# Nanobody mutants against levodione reductase

Target, levodione reductase from Streptomyces: MVDAVVAAAVDAFGGIDVLVNNAGVMDSMSAPLDVTDAEWERVLRINLTAPFLLTRAVLPHLFAAGGGAVVNTASEAALRGSAAGTAYTVSKHGVLGLTRSLSVMYRDQGVRANAIVPGGTITGISTGLEIDREAHGPAVVGRYMVNMGRVSEAEEQAAVIVFLASDAASSINGVVLPVDNGWSAV

Starting nanobody (VHH), numbered sequentially along the chain: QLQLVESGGGLVQPGGSLRLSCEASGFDFILYAMYWYRQAPGKQRELVAFIRILGKTGYADSVKGRFTISRDNAKNTVYLQMNSLRPEDTAIYYCVTAELRDLELLEYWGKGTPVTVSS

Folding the sequences together gives this model.
Amino acid sequence: MVDAVVAAAVDAFGGIDVLVNNAGVMDSMSAPLDVTDAEWERVLRINLTAPFLLTRAVLPHLFAAGGGAVVNTASEAALRGSAAGTAYTVSKHGVLGLTRSLSVMYRDQGVRANAIVPGGTITGISTGLEIDREAHGPAVVGRYMVNMGRVSEAEEQAAVIVFLASDAASSINGVVLPVDNGWSAV
Amino acid sequence: QLQLVESGGGLVQPGGSLRLSCEASGFDFILYAMYWYRQAPGKQRELVAFIRILGKTGYADSVKGRFTISRDNAKNTVYLQMNSLRPEDTAIYYCVTAELRDLELLEYWGKGTPVTVSS
Repeated sequence: MVDAVVAAAVDAFGGIDVLVNNAGVMDSMSAPLDVTDAEWERVLRINLTAPFLLTRAVLPHLFAAGGGAVVNTASEAALRGSAAGTAYTVSKHGVLGLTRSLSVMYRDQGVRANAIVPGGTITGISTGLEIDREAHGPAVVGRYMVNMGRVSEAEEQAAVIVFLASDAASSINGVVLPVDNGWSAV
Repeated sequence: QLQLVESGGGLVQPGGSLRLSCEASGFDFILYAMYWYRQAPGKQRELVAFIRILGKTGYADSVKGRFTISRDNAKNTVYLQMNSLRPEDTAIYYCVTAELRDLELLEYWGKGTPVTVSS
């Protein structure tokens, strides 16, 4: 399925030299005891497995182009336990692992792989999450939200993604780059 | 919601020029490759030109040297400059982008802008 979709996109649109894995879903902010099997499976599938499958399908096309760039969107939750629920946090830590593995495994084939770590970001679309602020996970995480600071515009994140994908970043490979207005520094 | 709105089409004499514009909204424009397609009456849609997020461009053989695609990321706009127009360039021109979401290819098409090249 994924391989056929990627091949059709290559045929229709003239090849691939940049992959941006920017999609994902938030979790309910649940602590480990409260994470359902359904939430765990869905969050890991969308935030981690899907980027891996898409990346694997795209890699041969990056090789055919003589190299290319992969930019993965992680999250503050990739660096901290205090930024999201357990399933989301695990999925975003996994994205850093994927990024580092890619950067090492294929640097000799001209592939650079880097991750951004967004903090709070203004988007035009709500995910529709229902969060019980009295539950254990949201209550614990809520204590640390004072550290978040200014919420970024989506364009601020996109500008860094384009930079990391570009030749201006030719020697940047395997980086985990906070774009979070200093949240991770506190 | 992702929207693509083309403009700039019209009637032009052979040898003339037109500049098509496509304004994009509802997504992070600078992260998307943009495409121009066209469909002449009774024919299939065909790729005319593309421009990727880092500026690499490509063209159908039938338009190379005559058409130029460009983008203005500050205005969320992609352009198609069409020079030395020929009657066979007569078609509806569509602005297109695509993404892979949840392992599906999602294509987004504008409504199109008609171009007629006739004496």

All structures and binding effects described here are computed estimates that await experimental testing.

## 1. L103→I

Relative to the starting design, which is the first reference, L103→I in CDR3 is predicted to destabilize the complex. Binder L103 rests against the helical target residues V2 and A50, whereas the mutant cannot be placed reliably on the target. Isoleucine is just as hydrophobic but branches closer to the backbone, so shape may matter here.

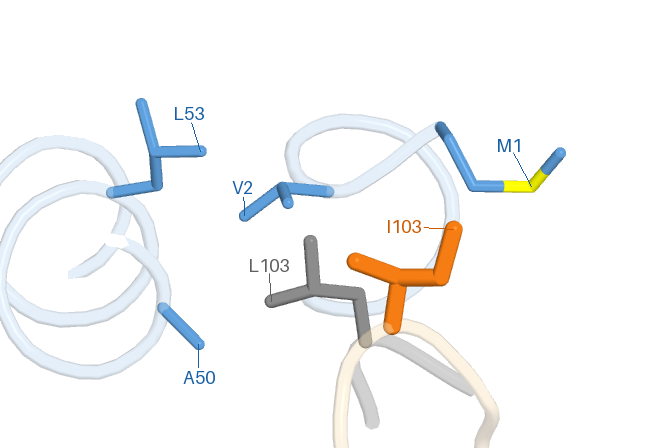
L103→I near target V2, A50 and L53, with the old side chain in gray, the new one in orange and target residues in blue. Here and below, any dashes link polar atoms that lie close in one sampled model; the text counts only contacts that most of the models share.

## 2. L31→F

The CDR1 mutation L31→F is also predicted to destabilize the complex. The leucine lies against A158 and I161 on a target helix, and no dependable binding mode emerges with phenylalanine. The rigid aromatic ring may be too bulky for this aliphatic surface.

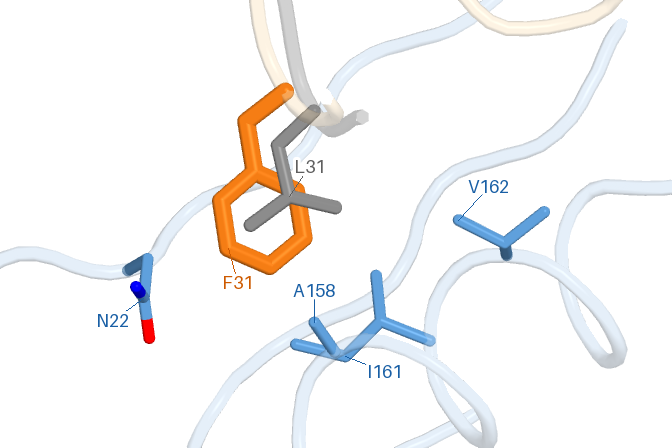
L31→F beside target A158, I161 and V162.

## 3. L103→K

A less stable complex is predicted for L103→K. The mutant's position on the target is uncertain, so its contacts cannot be assigned. Lysine would bring a charge to where leucine meets target V2 and A50, neither of which has a side chain able to compensate it.

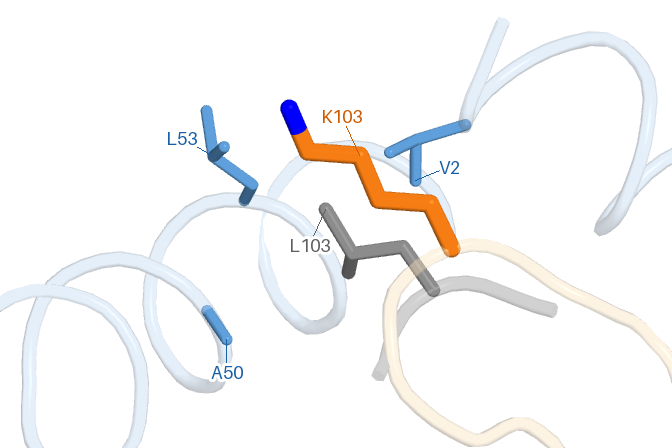
L103→K with target V2, A50 and L53.

## 4. R52→K

In CDR2, R52→K is predicted to stabilize the complex, and this mutant becomes the reference. Arginine hydrogen-bonds to the backbone of target G14 and G15, leans on G15 and forms a salt bridge with the target loop residue D17. Lysine keeps only the hydrogen bond to G15. The contacts therefore do not explain the gain, although a slimmer side chain may be easier to accommodate.

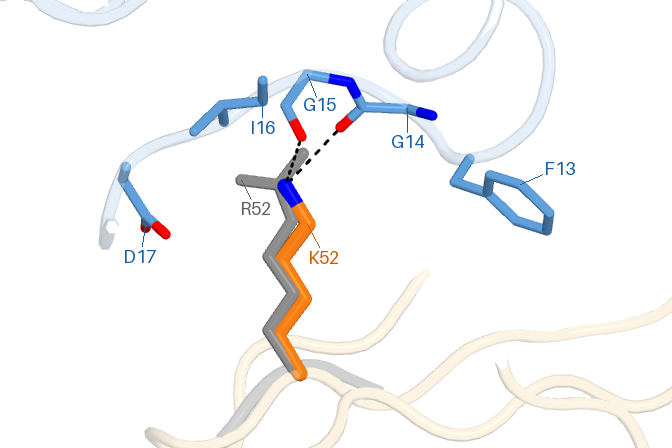
R52→K next to target G14, G15 and D17.

## 5. L100→S

L100→S in CDR3 is predicted to destabilize the complex strongly. In the reference, binder L100 makes a nonpolar contact with the helical target residue L54; with serine, no reliable arrangement is found. A small, polar side chain probably leaves this hydrophobic spot uncovered.

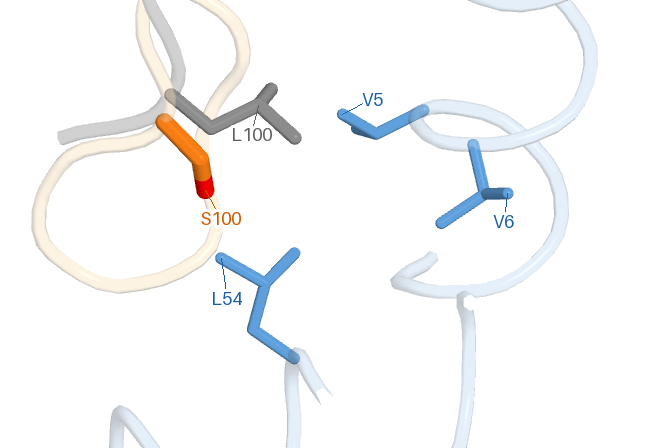
L100→S near target V5, V6 and L54.

## 6. L31→P, L100→E and L103→G

Together, L31→P, L100→E and L103→G are predicted to cause a large destabilization. In the reference, binder L31 contacts target A158 and I161, binder L100 contacts target L54, and binder L103 contacts target V2, L53 and L54. The mutant has no well-defined binding mode. Proline restricts the backbone, glutamate adds a charge and glycine removes a side chain, so any of the three could contribute.

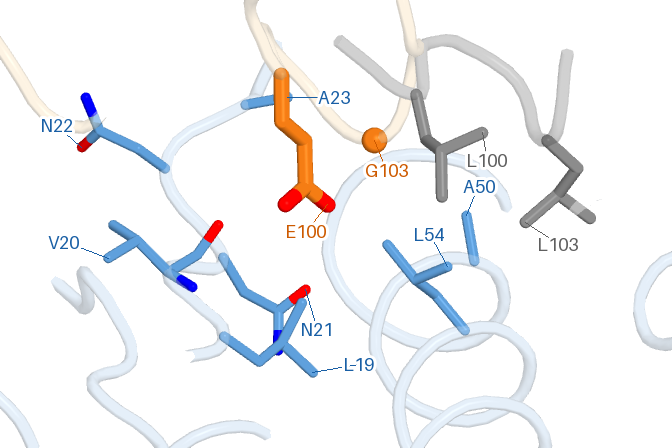
L103→G and L100→E laid onto the earlier design's pose, with target residues including V20, N22, A50 and L54.

## 7. I30→M, L31→Y and Y35→I

The CDR1 combination I30→M, L31→Y and Y35→I is predicted to destabilize the complex severely. Binder I30 and L31 normally cover target A158, I161 and V162, while binder Y35 lies against target F13. The mutant cannot be positioned with confidence. Crowding at position 31 would agree with mutant 2, but the more flexible methionine or the loss of the ring at position 35 could also be responsible.

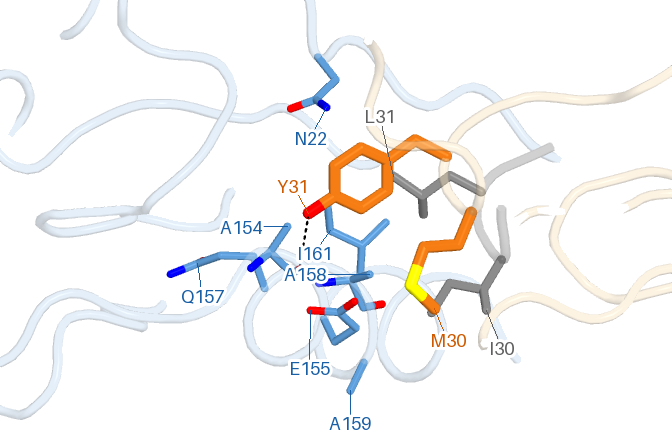
L31→Y and I30→M with target residues including A154, A158 and I161.

## 8. L100→I

L100→I is predicted to stabilize the complex greatly, and it joins K52 in the new reference. Where leucine touches only target L54, isoleucine reaches both V5 and L54. Contacts also appear elsewhere, between binder V96 and target F13 and between binder L105 and target A8. Taken with the serine result, this suggests that position 100 needs a hydrophobic side chain, and that a β-branched one seats CDR3 better. The same exchange is unfavorable at position 103, so the preference is local.

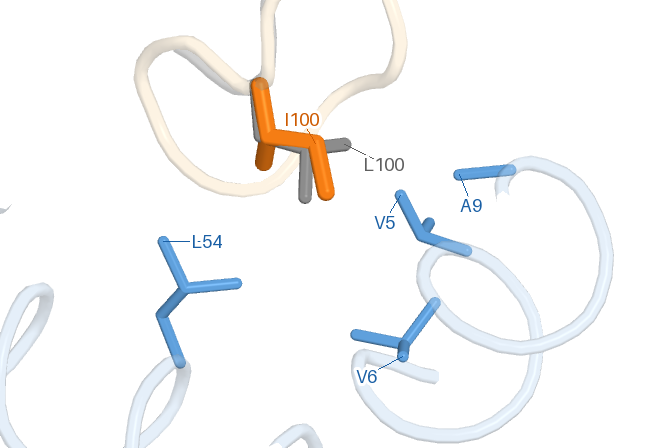
L100→I among target V5, A9 and L54.

## 9. L31→F

On the updated reference, L31→F is predicted to destabilize the complex sharply. Leucine still sits against target A158 and I161, and phenylalanine again yields no trustworthy placement. The apparent intolerance of a ring at this site thus persists after the changes in CDR2 and CDR3.

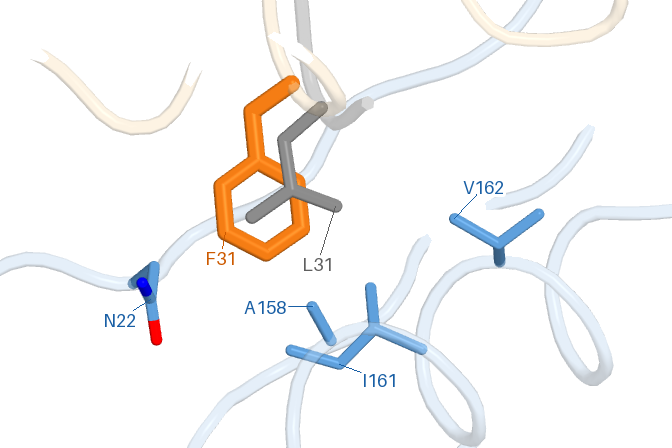
L31→F with target N22, A158, I161 and V162.

## 10. Y35→K, D102→S and L105→N

A much less stable complex is predicted when Y35→K in CDR1 is combined with D102→S and L105→N in CDR3. In the reference, binder Y35 contacts target F13, binder L105 contacts target A8, A9 and F13, and binder D102 only grazes target I46. The mutant's binding geometry is unresolved. Replacing two packing partners of F13 with charged or polar residues is a plausible cause, although no mutation is tested separately.

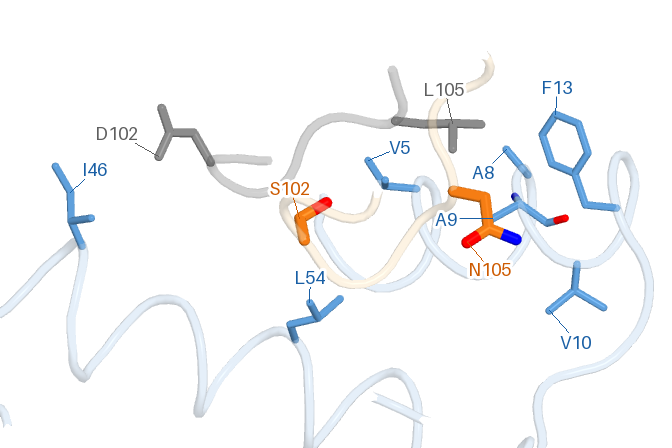
L105→N and D102→S superimposed on the earlier design's pose, near target A8, A9, F13 and I46.

## 11. K52→R

Restoring arginine with K52→R is predicted to destabilize the complex, in agreement with mutant 4. Arginine keeps the backbone hydrogen bond to target G15, adds one to G14 and regains the salt bridge with D17. However, binder V96 and L105 lose their contacts with target F13 and A8, respectively. The extra polar interactions may come at the expense of packing elsewhere, and K52 is retained.

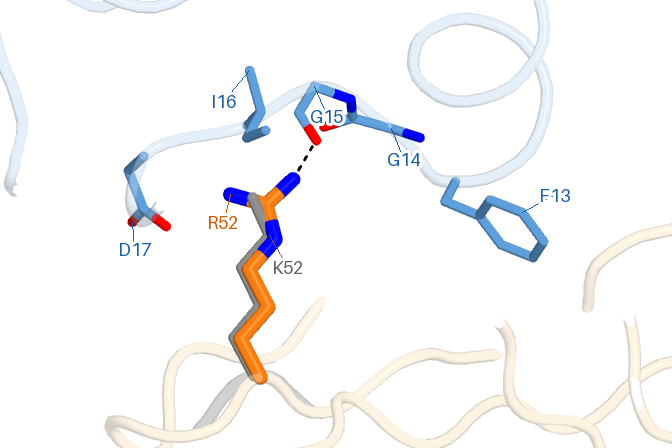
K52→R beside target G14, G15 and D17.

## 12. I53→P

The CDR2 mutation I53→P is predicted to destabilize the complex substantially. Isoleucine contacts V18 on a target strand, whereas proline makes no persistent contact. The neighboring binder residue L54 also loses its contact with target A165, suggesting that proline both removes hydrophobic surface and distorts the loop.

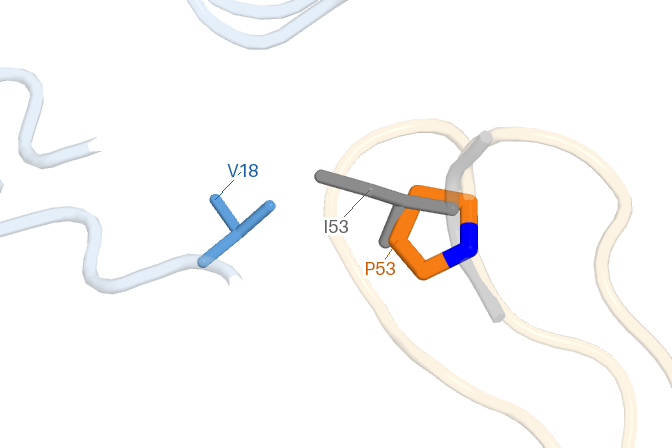
I53→P next to target V18.

## 13. D28→M

D28→M in CDR1 is predicted to leave the stability of the complex essentially unchanged, and it is not carried forward. Aspartate lies close to target E155, which is also negatively charged. Methionine removes that pairing and touches target A154 and E155, but binder V96 loses its contact with target F13. The two effects may cancel.

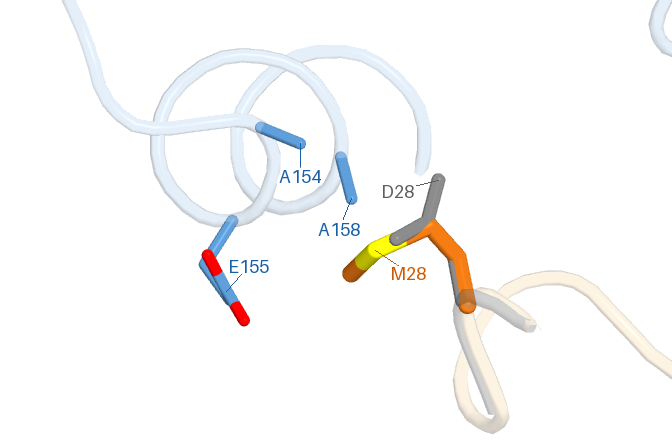
D28→M near target A154, E155 and A158.

## 14. D28→I, K52→N and A98→S

Combining D28→I, K52→N and A98→S is predicted to stabilize the complex, and all three enter the reference. Binder I28 contacts target A154 and removes the like charge near E155. Binder N52 hydrogen-bonds to target D17 in place of the G15 backbone. In CDR3, S98 only brushes target F13, against which alanine packed.

Binder Y37 also loses its hydrogen bond to the backbone of target A12, and binder V96 and L105 lose their contacts with target F13 and A8. Charge relief and the new hydrogen bond may outweigh these losses. However, removing the charge gives no net gain in mutant 13, and no single mutation can be credited.

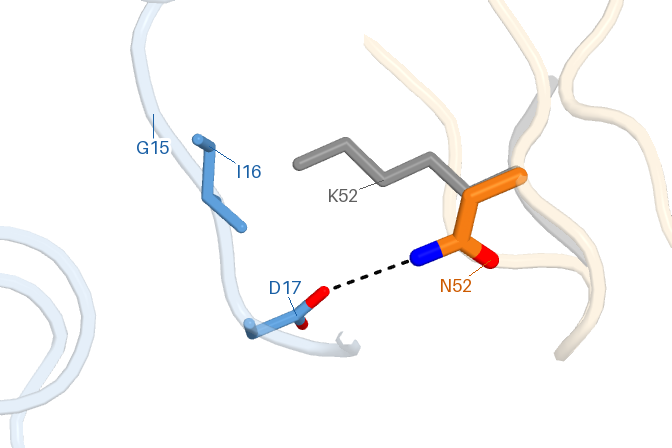
K52→N with target G15, I16 and D17.

## 15. L105→T

L105→T is predicted to destabilize the complex. In this reference, leucine makes only glancing contact with target V5, and threonine has no lasting partner. The nanobody shifts on the target, and binder Y35, I100 and L103 lose their contacts with target F13, V5 and V2, respectively. L105 may therefore support the interface indirectly by holding CDR3 in position.

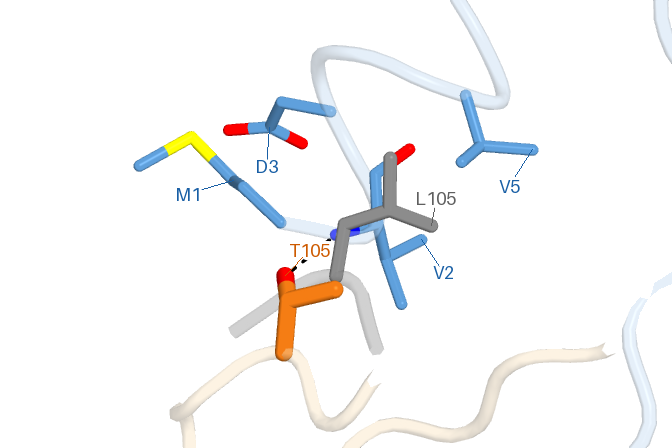
L105→T near target V2 and V5.

## Final design and target preferences

The best design is mutant 14, which carries D28→I, R52→N, A98→S and L100→I relative to the start. Its interface is modelled with confidence, and its complex is predicted to be far more stable than the starting one.

Final sequence: QLQLVESGGGLVQPGGSLRLSCEASGFIFILYAMYWYRQAPGKQRELVAFINILGKTGYADSVKGRFTISRDNAKNTVYLQMNSLRPEDTAIYYCVTSEIRDLELLEYWGKGTPVTVSS

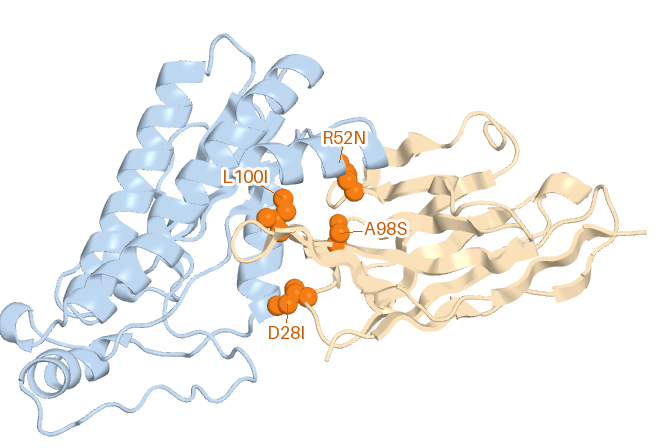
The whole final complex, with the target in pale blue, the binder in pale orange and side chains that differ from the start as orange spheres.

The predictions favor a mainly hydrophobic binding surface with closely matched side-chain shapes. In CDR3, they favor isoleucine at position 100 against target V5 and L54, leucine at 103 against target V2, A50, L53 and L54, and a supporting leucine at 105. In CDR1, aliphatic I30 and L31 cover target A158, I161 and V162, and I28 reaches target A154. In CDR2, binder I53 and L54 share target V18, with the leucine extending to target A165 and S166. Binder Y35 and framework L47 contact target F13, although neither is tested alone.

The polar contacts center on target D17, which forms a hydrogen bond with binder N52 and a salt bridge with binder K56. At position 52, lysine is predicted to outperform arginine despite making fewer contacts. Asparagine there is supported only in combination with I28 and S98.

The predictions disfavor an aromatic ring at binder position 31, proline at 53, serine at 100, isoleucine or lysine at 103, and threonine at 105. They also argue against replacing several hydrophobic contact residues at once with polar, charged or backbone-altering ones.